# Designing a minibinder for a tRNA adenosine deaminase-associated protein

The target is a bacterial tRNA adenosine deaminase-associated protein.

Target sequence: MTASGTAIESVDFALAAYREEGVWQVAELTPDHATDVETLSAALRRFPGDGGAVGLVAVDEDFFVVVRVAGARTRVMLSDVTAATEWELAAVVVEHLGLPPVDDDDEPEPAGDLELLSDLGVDAMDLAAILDDDELYPDEMLSEIARGLGFGDLFDDVVGLTSA

Starting binder sequence: SPRNFPTLEYEKYGISATARVSSDGRYLALRVERYVDGESITVGYRLYKIDEMSDEEVRRLMQEAFEKKVEKYEAWYAAQQ

Folding the sequences together gives this model.
């Protein structure tokens, strides 16, 4: 079943995070950079940074994608493979990863390179624990990831998540 | 000694499942990986609450989850050629 939907208008945000001399920076990307892995990766490669750049894309309060580029290497994860039944970005990521097509019998689960942030302090089990919290929306999950990486306050400020 | 569970493998499709128990013993992370052309990616990652489960129950859960993944790949490869 082919995924459908308006990916650009459904993008809640697309961000690039990168470190300069140990200090995290966050830049907004345009939603059309979140069209596919190749376009997002190319946009991310334009940022300076120690250890490359990390792309954080949230879609329609439903799922998120993380892409990390360092040199020629591109590493990708998808928070929920079942999003591919509705959303083109998720379907493109499933295809990029070489996974079987997703159908209605599949269960929600992440896929891809879940160790892509491990050297930065957020390993695959940390990601899984965040993803397993069914009280969090994608932006809140990404906020928790950003906290593990060391820029949670900056992330929250940029996306408009203000703690009470 | 800590709770340990063996790796499950299905070499025909290059997939394996490994288990990691959380430090508090309450959770099991079951990671299914696919290895193709010298690279591996996660194709499934599930967190289970196991603090009230026997080791036999956990092994059965792992086996059932892994077999479902194998069946998905088996159907996919059969449909391609």
């Amino acid at each position: 079943m082919t995924a459908s939907g308006t990916a650009i208008e459904s993008v809640d945000f697309a961000l690039a995070a990168y470190r300069e001399e140990g200090v995290w920076q966050v830049a907004e990307l345009t939603p059309d950079h979140a069209t596919d892995v190749e376009t997002l990766s190319a946009a991310l490669r334009r940022f300076p940074g120690d250890g490359g750049a990390v792309g954080l894309v949230a879609v329609d309060e439903d799922f998120f994608v993380v892409v990390r580029v360092a040199g020629a290497r591109t590493r990708v994860m998808l928070s929920d493979v079942t999003a591919a039944t509705e959303w083109e970005l998720a379907a493109v990521v499933v295809e990029h990863l070489g996974l079987p097509p997703v159908d209605d019998d599949d269960e929600p689960e992440p896929a891809g390179d879940l160790e892509l942030l491990s050297d930065l302090g957020v390993d695959a089990m940390d990601l899984a624990a965040i993803l397993d919290d069914d009280e969090l929306y994608p932006d809140e999950m990404l906020s928790e990831i950003a906290r593990g990486l060391g820029f949670g306050d900056l992330f929250d400020d940029v996306v408009g998540l203000t703690s009470a | 000694s800590p709770r340990n569970f063996p790796t499950l493998e299905y070499e025909k499709y290059g997939i394996s499942a490994t288990a990691r128990v959380s430090s508090d013993g309450r959770y099991l992370a079951l990671r299914v990986e696919r290895y193709v052309d010298g690279e591996s990616i996660t194709v499934g990652y599930r967190l289970y609450k196991i603090d009230e489960m026997s080791d036999e129950e956990v092994r059965r859960l792992m086996q059932e989850a892994f077999e479902k993944k194998v069946e998905k790949y088996e159907a996919w490869y059969a449909a391609q050629q």

All structures and outcomes described here are computed predictions that no experiment has verified.

## 1. R20M+R46K

The binder's Arg20, on strand 2, rests against target Met125, while its Arg46, on strand 4, forms salt bridges with target Glu107 and Glu109. In mutant R20M+R46K, predicted target binding is roughly preserved, and the starting design remains the running best.

Met20 only grazes target Glu115 and Met125, and Lys46 finds no lasting partner. New contacts from binder Thr42 to target Gly112 and from binder Leu47 to target Met125 may offset these losses.

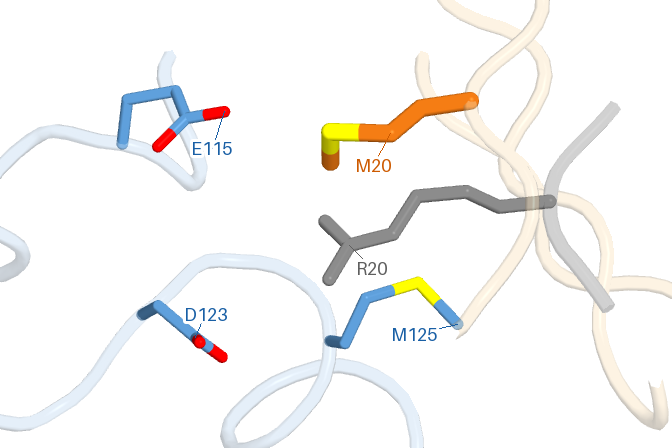
R20M near target Glu115, Asp123 and Met125, with the old side chain gray, the new one orange and target residues blue. These views use one predicted model apiece and draw its polar contacts as dashes; the text counts only contacts that most of the models share.

## 2. V43I

Binder Val43, on strand 4, touches Leu99 in a target loop. A note on V43I: predicted binding goes up, and this variant becomes the running best.

Ile43 meets the same leucine. Isoleucine keeps the beta-branching that suits a strand, and its extra carbon may fill the space beside Leu99 a little better.

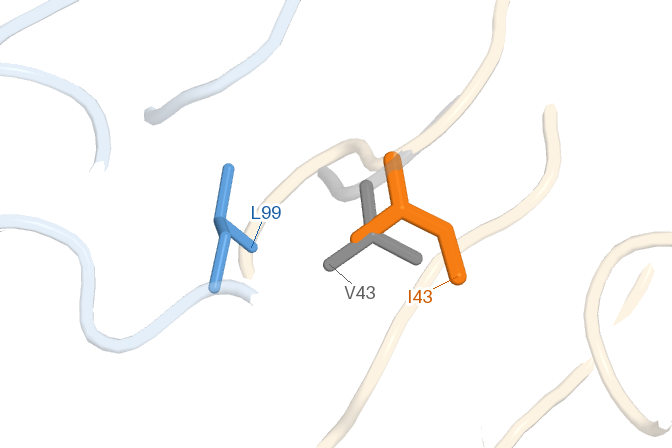
V43I beside target Leu99.

## 3. R20Y

Binder Arg20 lies against Met125, on a target helix. Carrying R20Y, the binder is predicted to bind far better than the running best, so the change is kept.

Tyr20 also lies against Met125. Binder Leu47 gains contact with target Ala128, while binder Arg31 and Tyr45 lose their packing against target Glu115 and Leu114, respectively. Aromatic rings pair well with methionine, and a rigid ring probably covers it better than a flexible chain does.

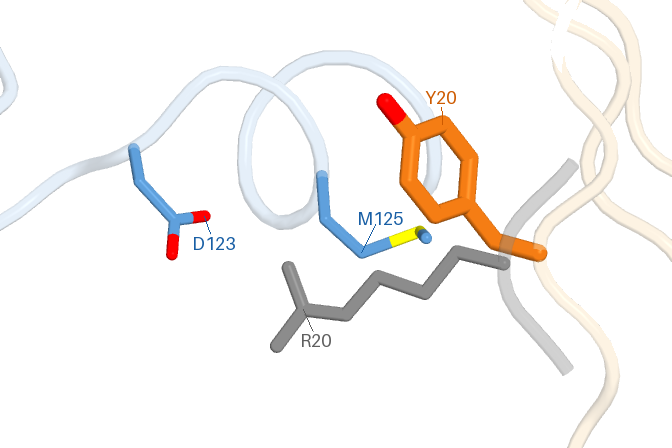
R20Y with target Asp123 and Met125.

## 4. L47I+Q63R

Binder Leu47, on strand 4, touches target Ala128 and Asp132, whereas Gln63, on the binder's helix, has no stable contact with the target. In mutant L47I+Q63R, predicted binding is enhanced, and both changes join the running best.

Ile47 adds target Ala129 to these contacts, and Arg63 stays out of the interface. Isoleucine may fit the helix surface better, or the added positive charge may favor this acidic target. Because the changes arrive together, neither can take the credit.

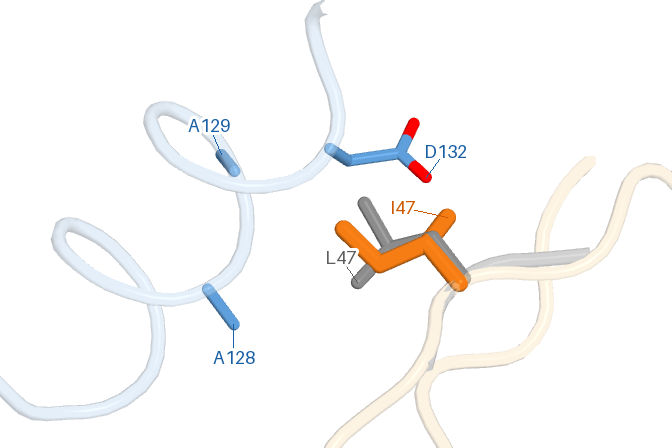
L47I against target Ala128, Ala129 and Asp132.

## 5. Y45N

Binder Tyr45, on strand 4, spans target Leu114, Ala124, Met125 and Ala128 and makes a backbone hydrogen bond to target Glu109. With Y45N, predicted binding goes down sharply, and the change is dropped.

Asn45 keeps the hydrogen bond and the Leu114 contact but no longer reaches the helix. A short, polar side chain likely leaves that hydrophobic patch uncovered.

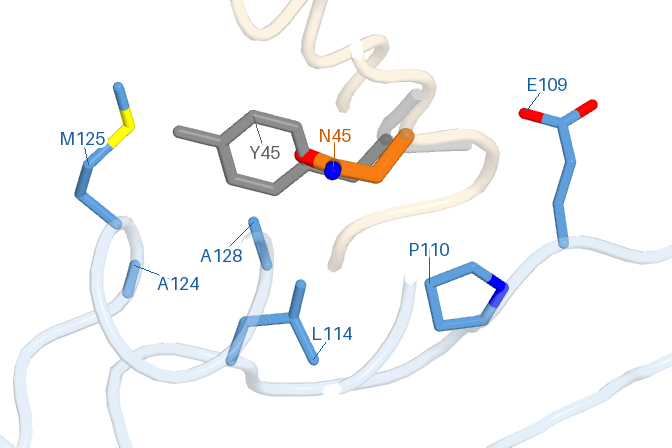
Y45N among target Glu109, Leu114, Ala124, Met125 and Ala128.

## 6. T42F

Binder Thr42, on strand 4, shares a backbone-to-backbone hydrogen bond with target Gly112 and touches target Leu114. Carrying T42F, the binder is severely impaired in predicted binding, and the running best stands.

Phe42 retains these interactions and also reaches target Glu115 and Ala124, so lost contacts cannot explain the result. The ring may be an awkward shape for a spot where the backbones lie close. More contacts need not mean a better fit.

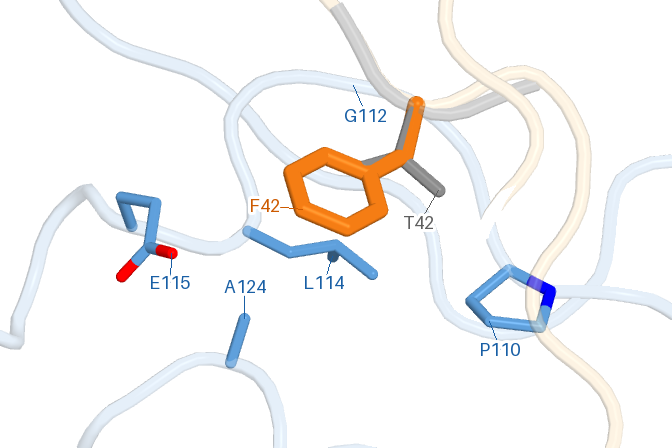
T42F near target Gly112, Leu114, Glu115 and Ala124.

## 7. Y45E

Binder Tyr45 links the target's loop, at Glu109 and Leu114, to its helix, at Ala124, Met125 and Ala128. In mutant Y45E, predicted binding is greatly diminished, so tyrosine stays.

Glu45 holds only Leu114. Binder Ile43 regains a Leu99 contact that comes and goes between models, but binder Tyr20, Arg34 and Ile47 lose target Met125, Gly98 and Ala129, respectively. Like asparagine, glutamate probably fails to cover the hydrophobic patch, and it brings negative charge to an acidic target.

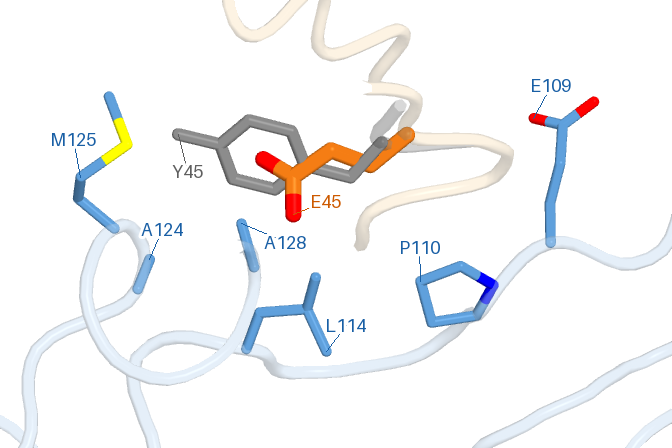
Y45E among target Glu109, Leu114, Ala124, Met125 and Ala128.

## 8. K72Y

Lys72, on the binder's helix, leans on target Pro100, hydrogen-bonds to the backbone of Pro101 and forms salt bridges with Asp103 and Asp106. On making K72Y, predicted binding goes down steeply, and the variant is set aside.

Tyr72 keeps the proline interactions but cannot form salt bridges. Binder Lys68 also lets go of target Asp105 and Glu107, and binder Tyr45 loses target Met125. The acidic loop appears to depend on positive partners along this helix.

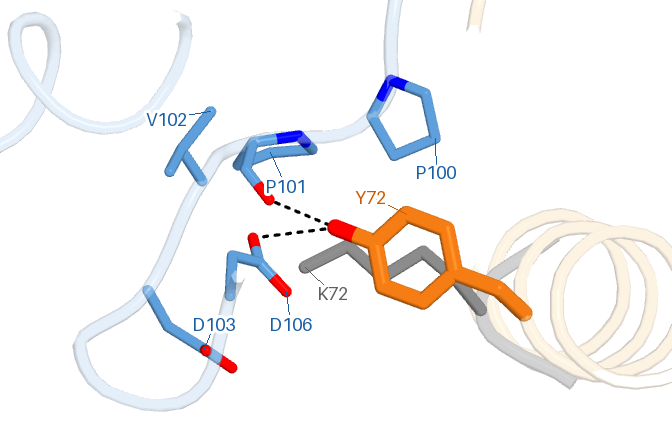
K72Y with target Pro100, Pro101, Asp103 and Asp106.

## 9. G44F

Binder Gly44, on strand 4, just brushes target Glu109 and Pro110. Carrying G44F, the binder is expected to bind much worse than the running best, which keeps its glycine.

Phe44 presses against Glu109, while the binder's Tyr45 loses its hydrogen bond to that residue and Arg46 loses its packing there. Arg46 gains a hydrogen bond to the backbone of target Pro108. Glycine likely leaves room for the target loop, which a ring displaces.

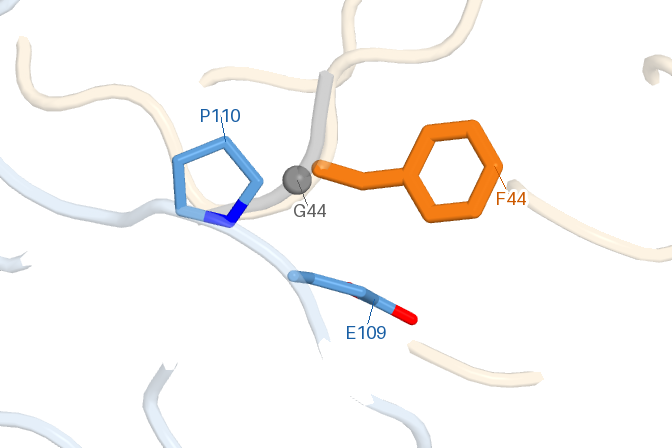
G44F beside target Glu109 and Pro110.

## 10. T42R

Binder Thr42 sits against target Leu114, with its backbone bonded to target Gly112. In mutant T42R, predicted binding is strongly diminished, and the change is discarded.

The model cannot place this variant reliably, so there are no contacts to interpret. A long, charged side chain may not suit this spot, even on an acidic target.

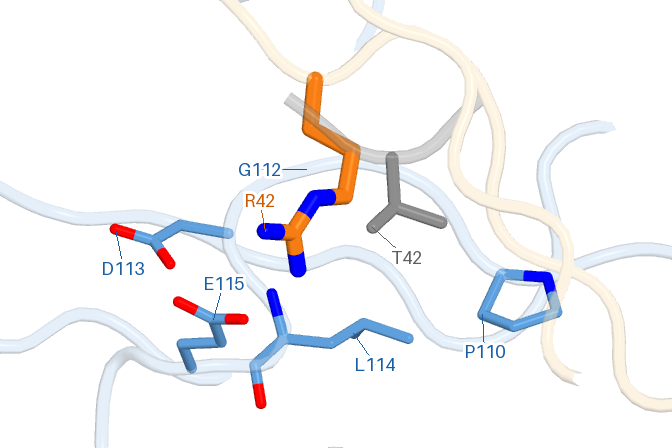
T42R in an uncertain placement near target Gly112, Asp113, Leu114 and Glu115.

## 11. T42N

This variant also replaces binder Thr42, the partner of target Gly112 and Leu114. A note on T42N: predicted binding goes down, and the running best is unchanged.

Asn42 keeps those interactions and adds a hydrogen bond to the backbone of target Pro110. Binder Tyr45 shifts onto Pro110 and off target Met125, and binder Ile47 loses target Ala129. Asparagine is small but lacks beta-branching, so it may hold the strand less well against the target helix.

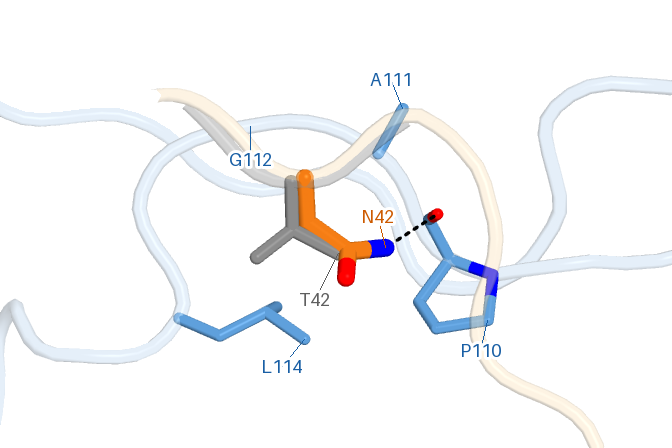
T42N with target Pro110, Gly112 and Leu114.

## 12. T42I

Here isoleucine takes the place of binder Thr42, next to target Gly112 and Leu114. Carrying T42I, the binder is essentially unchanged in predicted binding, and the running best keeps threonine.

Ile42 reproduces threonine's contacts, although binder Tyr45 loses its hydrogen bond to target Glu109. Compared with phenylalanine, arginine and asparagine, the result suggests that a compact, beta-branched shape matters more here than the hydroxyl group.

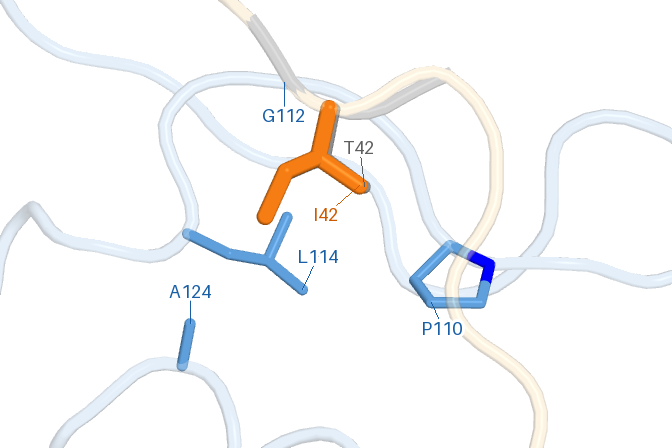
T42I with target Gly112, Leu114 and Ala124.

## 13. R34Y

Binder Arg34, on strand 3, hydrogen-bonds to the backbone of target Gly98. In mutant R34Y, predicted binding is about preserved, and the change is not carried forward.

Tyr34 gives up that bond and settles against target Leu99, as does binder Ile43, while binder Tyr45 loses its hydrogen bond to target Glu109. The new packing may roughly balance the lost polar interactions.

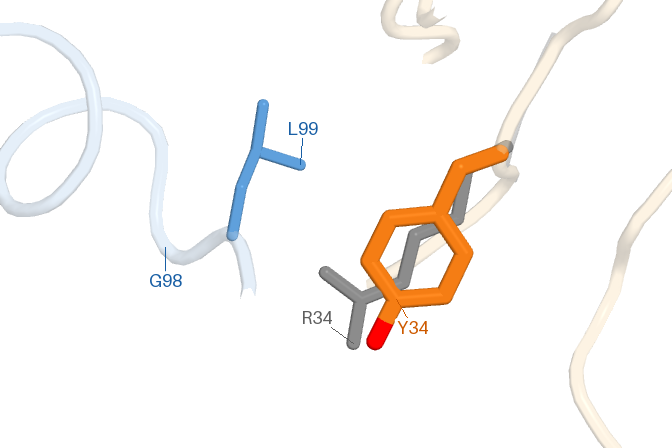
R34Y beside target Gly98 and Leu99.

## 14. K72R+Y73E

Binder Lys72 and Tyr73 both touch target Pro100, and the lysine also engages target Pro101, Asp103 and Asp106. With K72R+Y73E, predicted binding goes down markedly, so neither change is kept.

Both new residues still touch Pro100, and Arg72 pairs with Asp106, but the links to Pro101 and Asp103 disappear. Binder Lys68 loses its salt bridge to target Glu107, while binder Ile43 gains target Leu99. Arginine's geometry may fit poorly, or Glu73 may repel the acidic loop; this variant cannot separate the two.

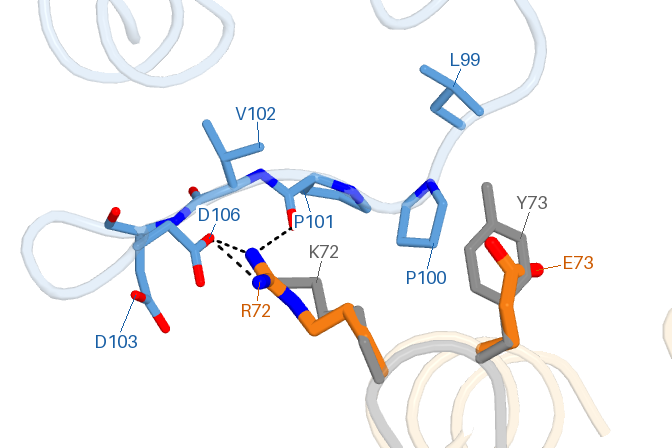
K72R+Y73E near target Pro100, Pro101, Asp103 and Asp106.

## 15. I47W+W76Y

Binder Ile47 contacts target Ala128, Ala129 and Asp132, and Trp76, on the binder's helix, covers target Leu99, Pro100 and Pro101. Carrying I47W+W76Y, the binder is heavily impaired in predicted binding, and the running best stands.

Trp47 trades the alanines for target Met125, and Tyr76 no longer reaches Leu99. Despite some gains along the target's loop, binder Ala29, Arg34 and Tyr45 lose target Met125, Gly98 and Ala124, respectively. Too much bulk at 47, too little at 76, or both could be responsible.

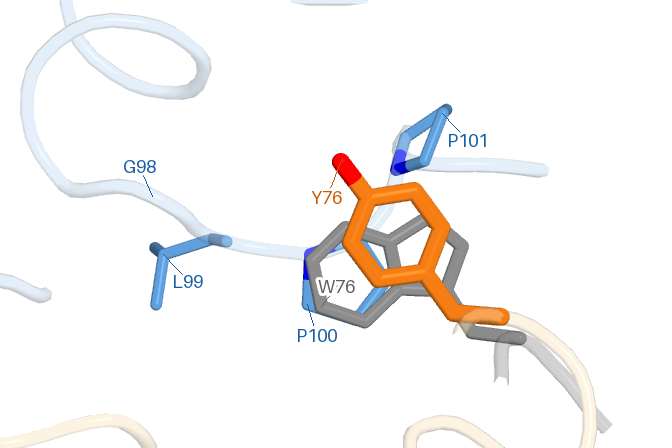
W76Y with target Leu99, Pro100 and Pro101.

## What this target wants from a binder

The best design overall carries R20Y+V43I+L47I+Q63R. Its interface is modelled with confidence, and its predicted binding is far better than that of the starting design.

Final binder sequence: SPRNFPTLEYEKYGISATAYVSSDGRYLALRVERYVDGESITIGYRIYKIDEMSDEEVRRLMREAFEKKVEKYEAWYAAQQ

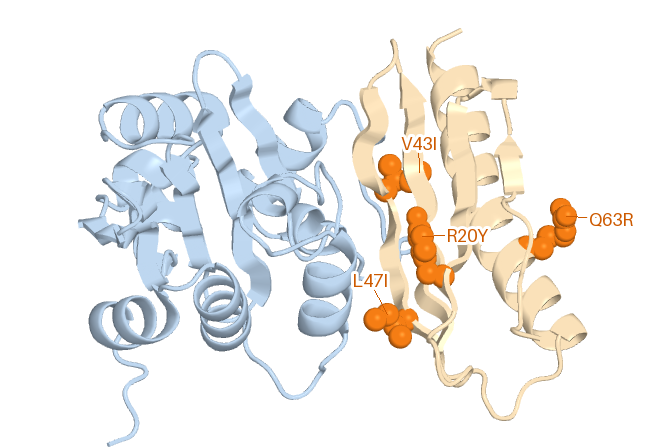
The final complex, with the target pale blue, the binder pale orange and side chains that differ from the start as orange spheres.

Against the target helix, the predictions favor aromatic rings at binder positions 20 and 45, covering Met125 and its hydrophobic neighbors, and probably a medium-sized aliphatic residue at 47. Along strand 4, they favor beta-branched threonine or isoleucine at 42, where the backbone pairs with target Gly112, isoleucine at 43, and glycine at 44 to leave room for the loop.

The target's Leu99, Pro100 and Pro101 are covered by binder Ile41, Tyr73 and Trp76, though none of these is tested alone. The acidic stretch from target Asp103 to Glu109 is met by binder Arg46, Lys68, Lys69 and Lys72, with the clearest support for lysine at 72. Position 34 appears to accept either arginine or tyrosine.

The predictions disfavor short polar or acidic side chains at 45, a ring at 44, bulky or non-beta-branched residues at 42, and the loss of positive charge at 72.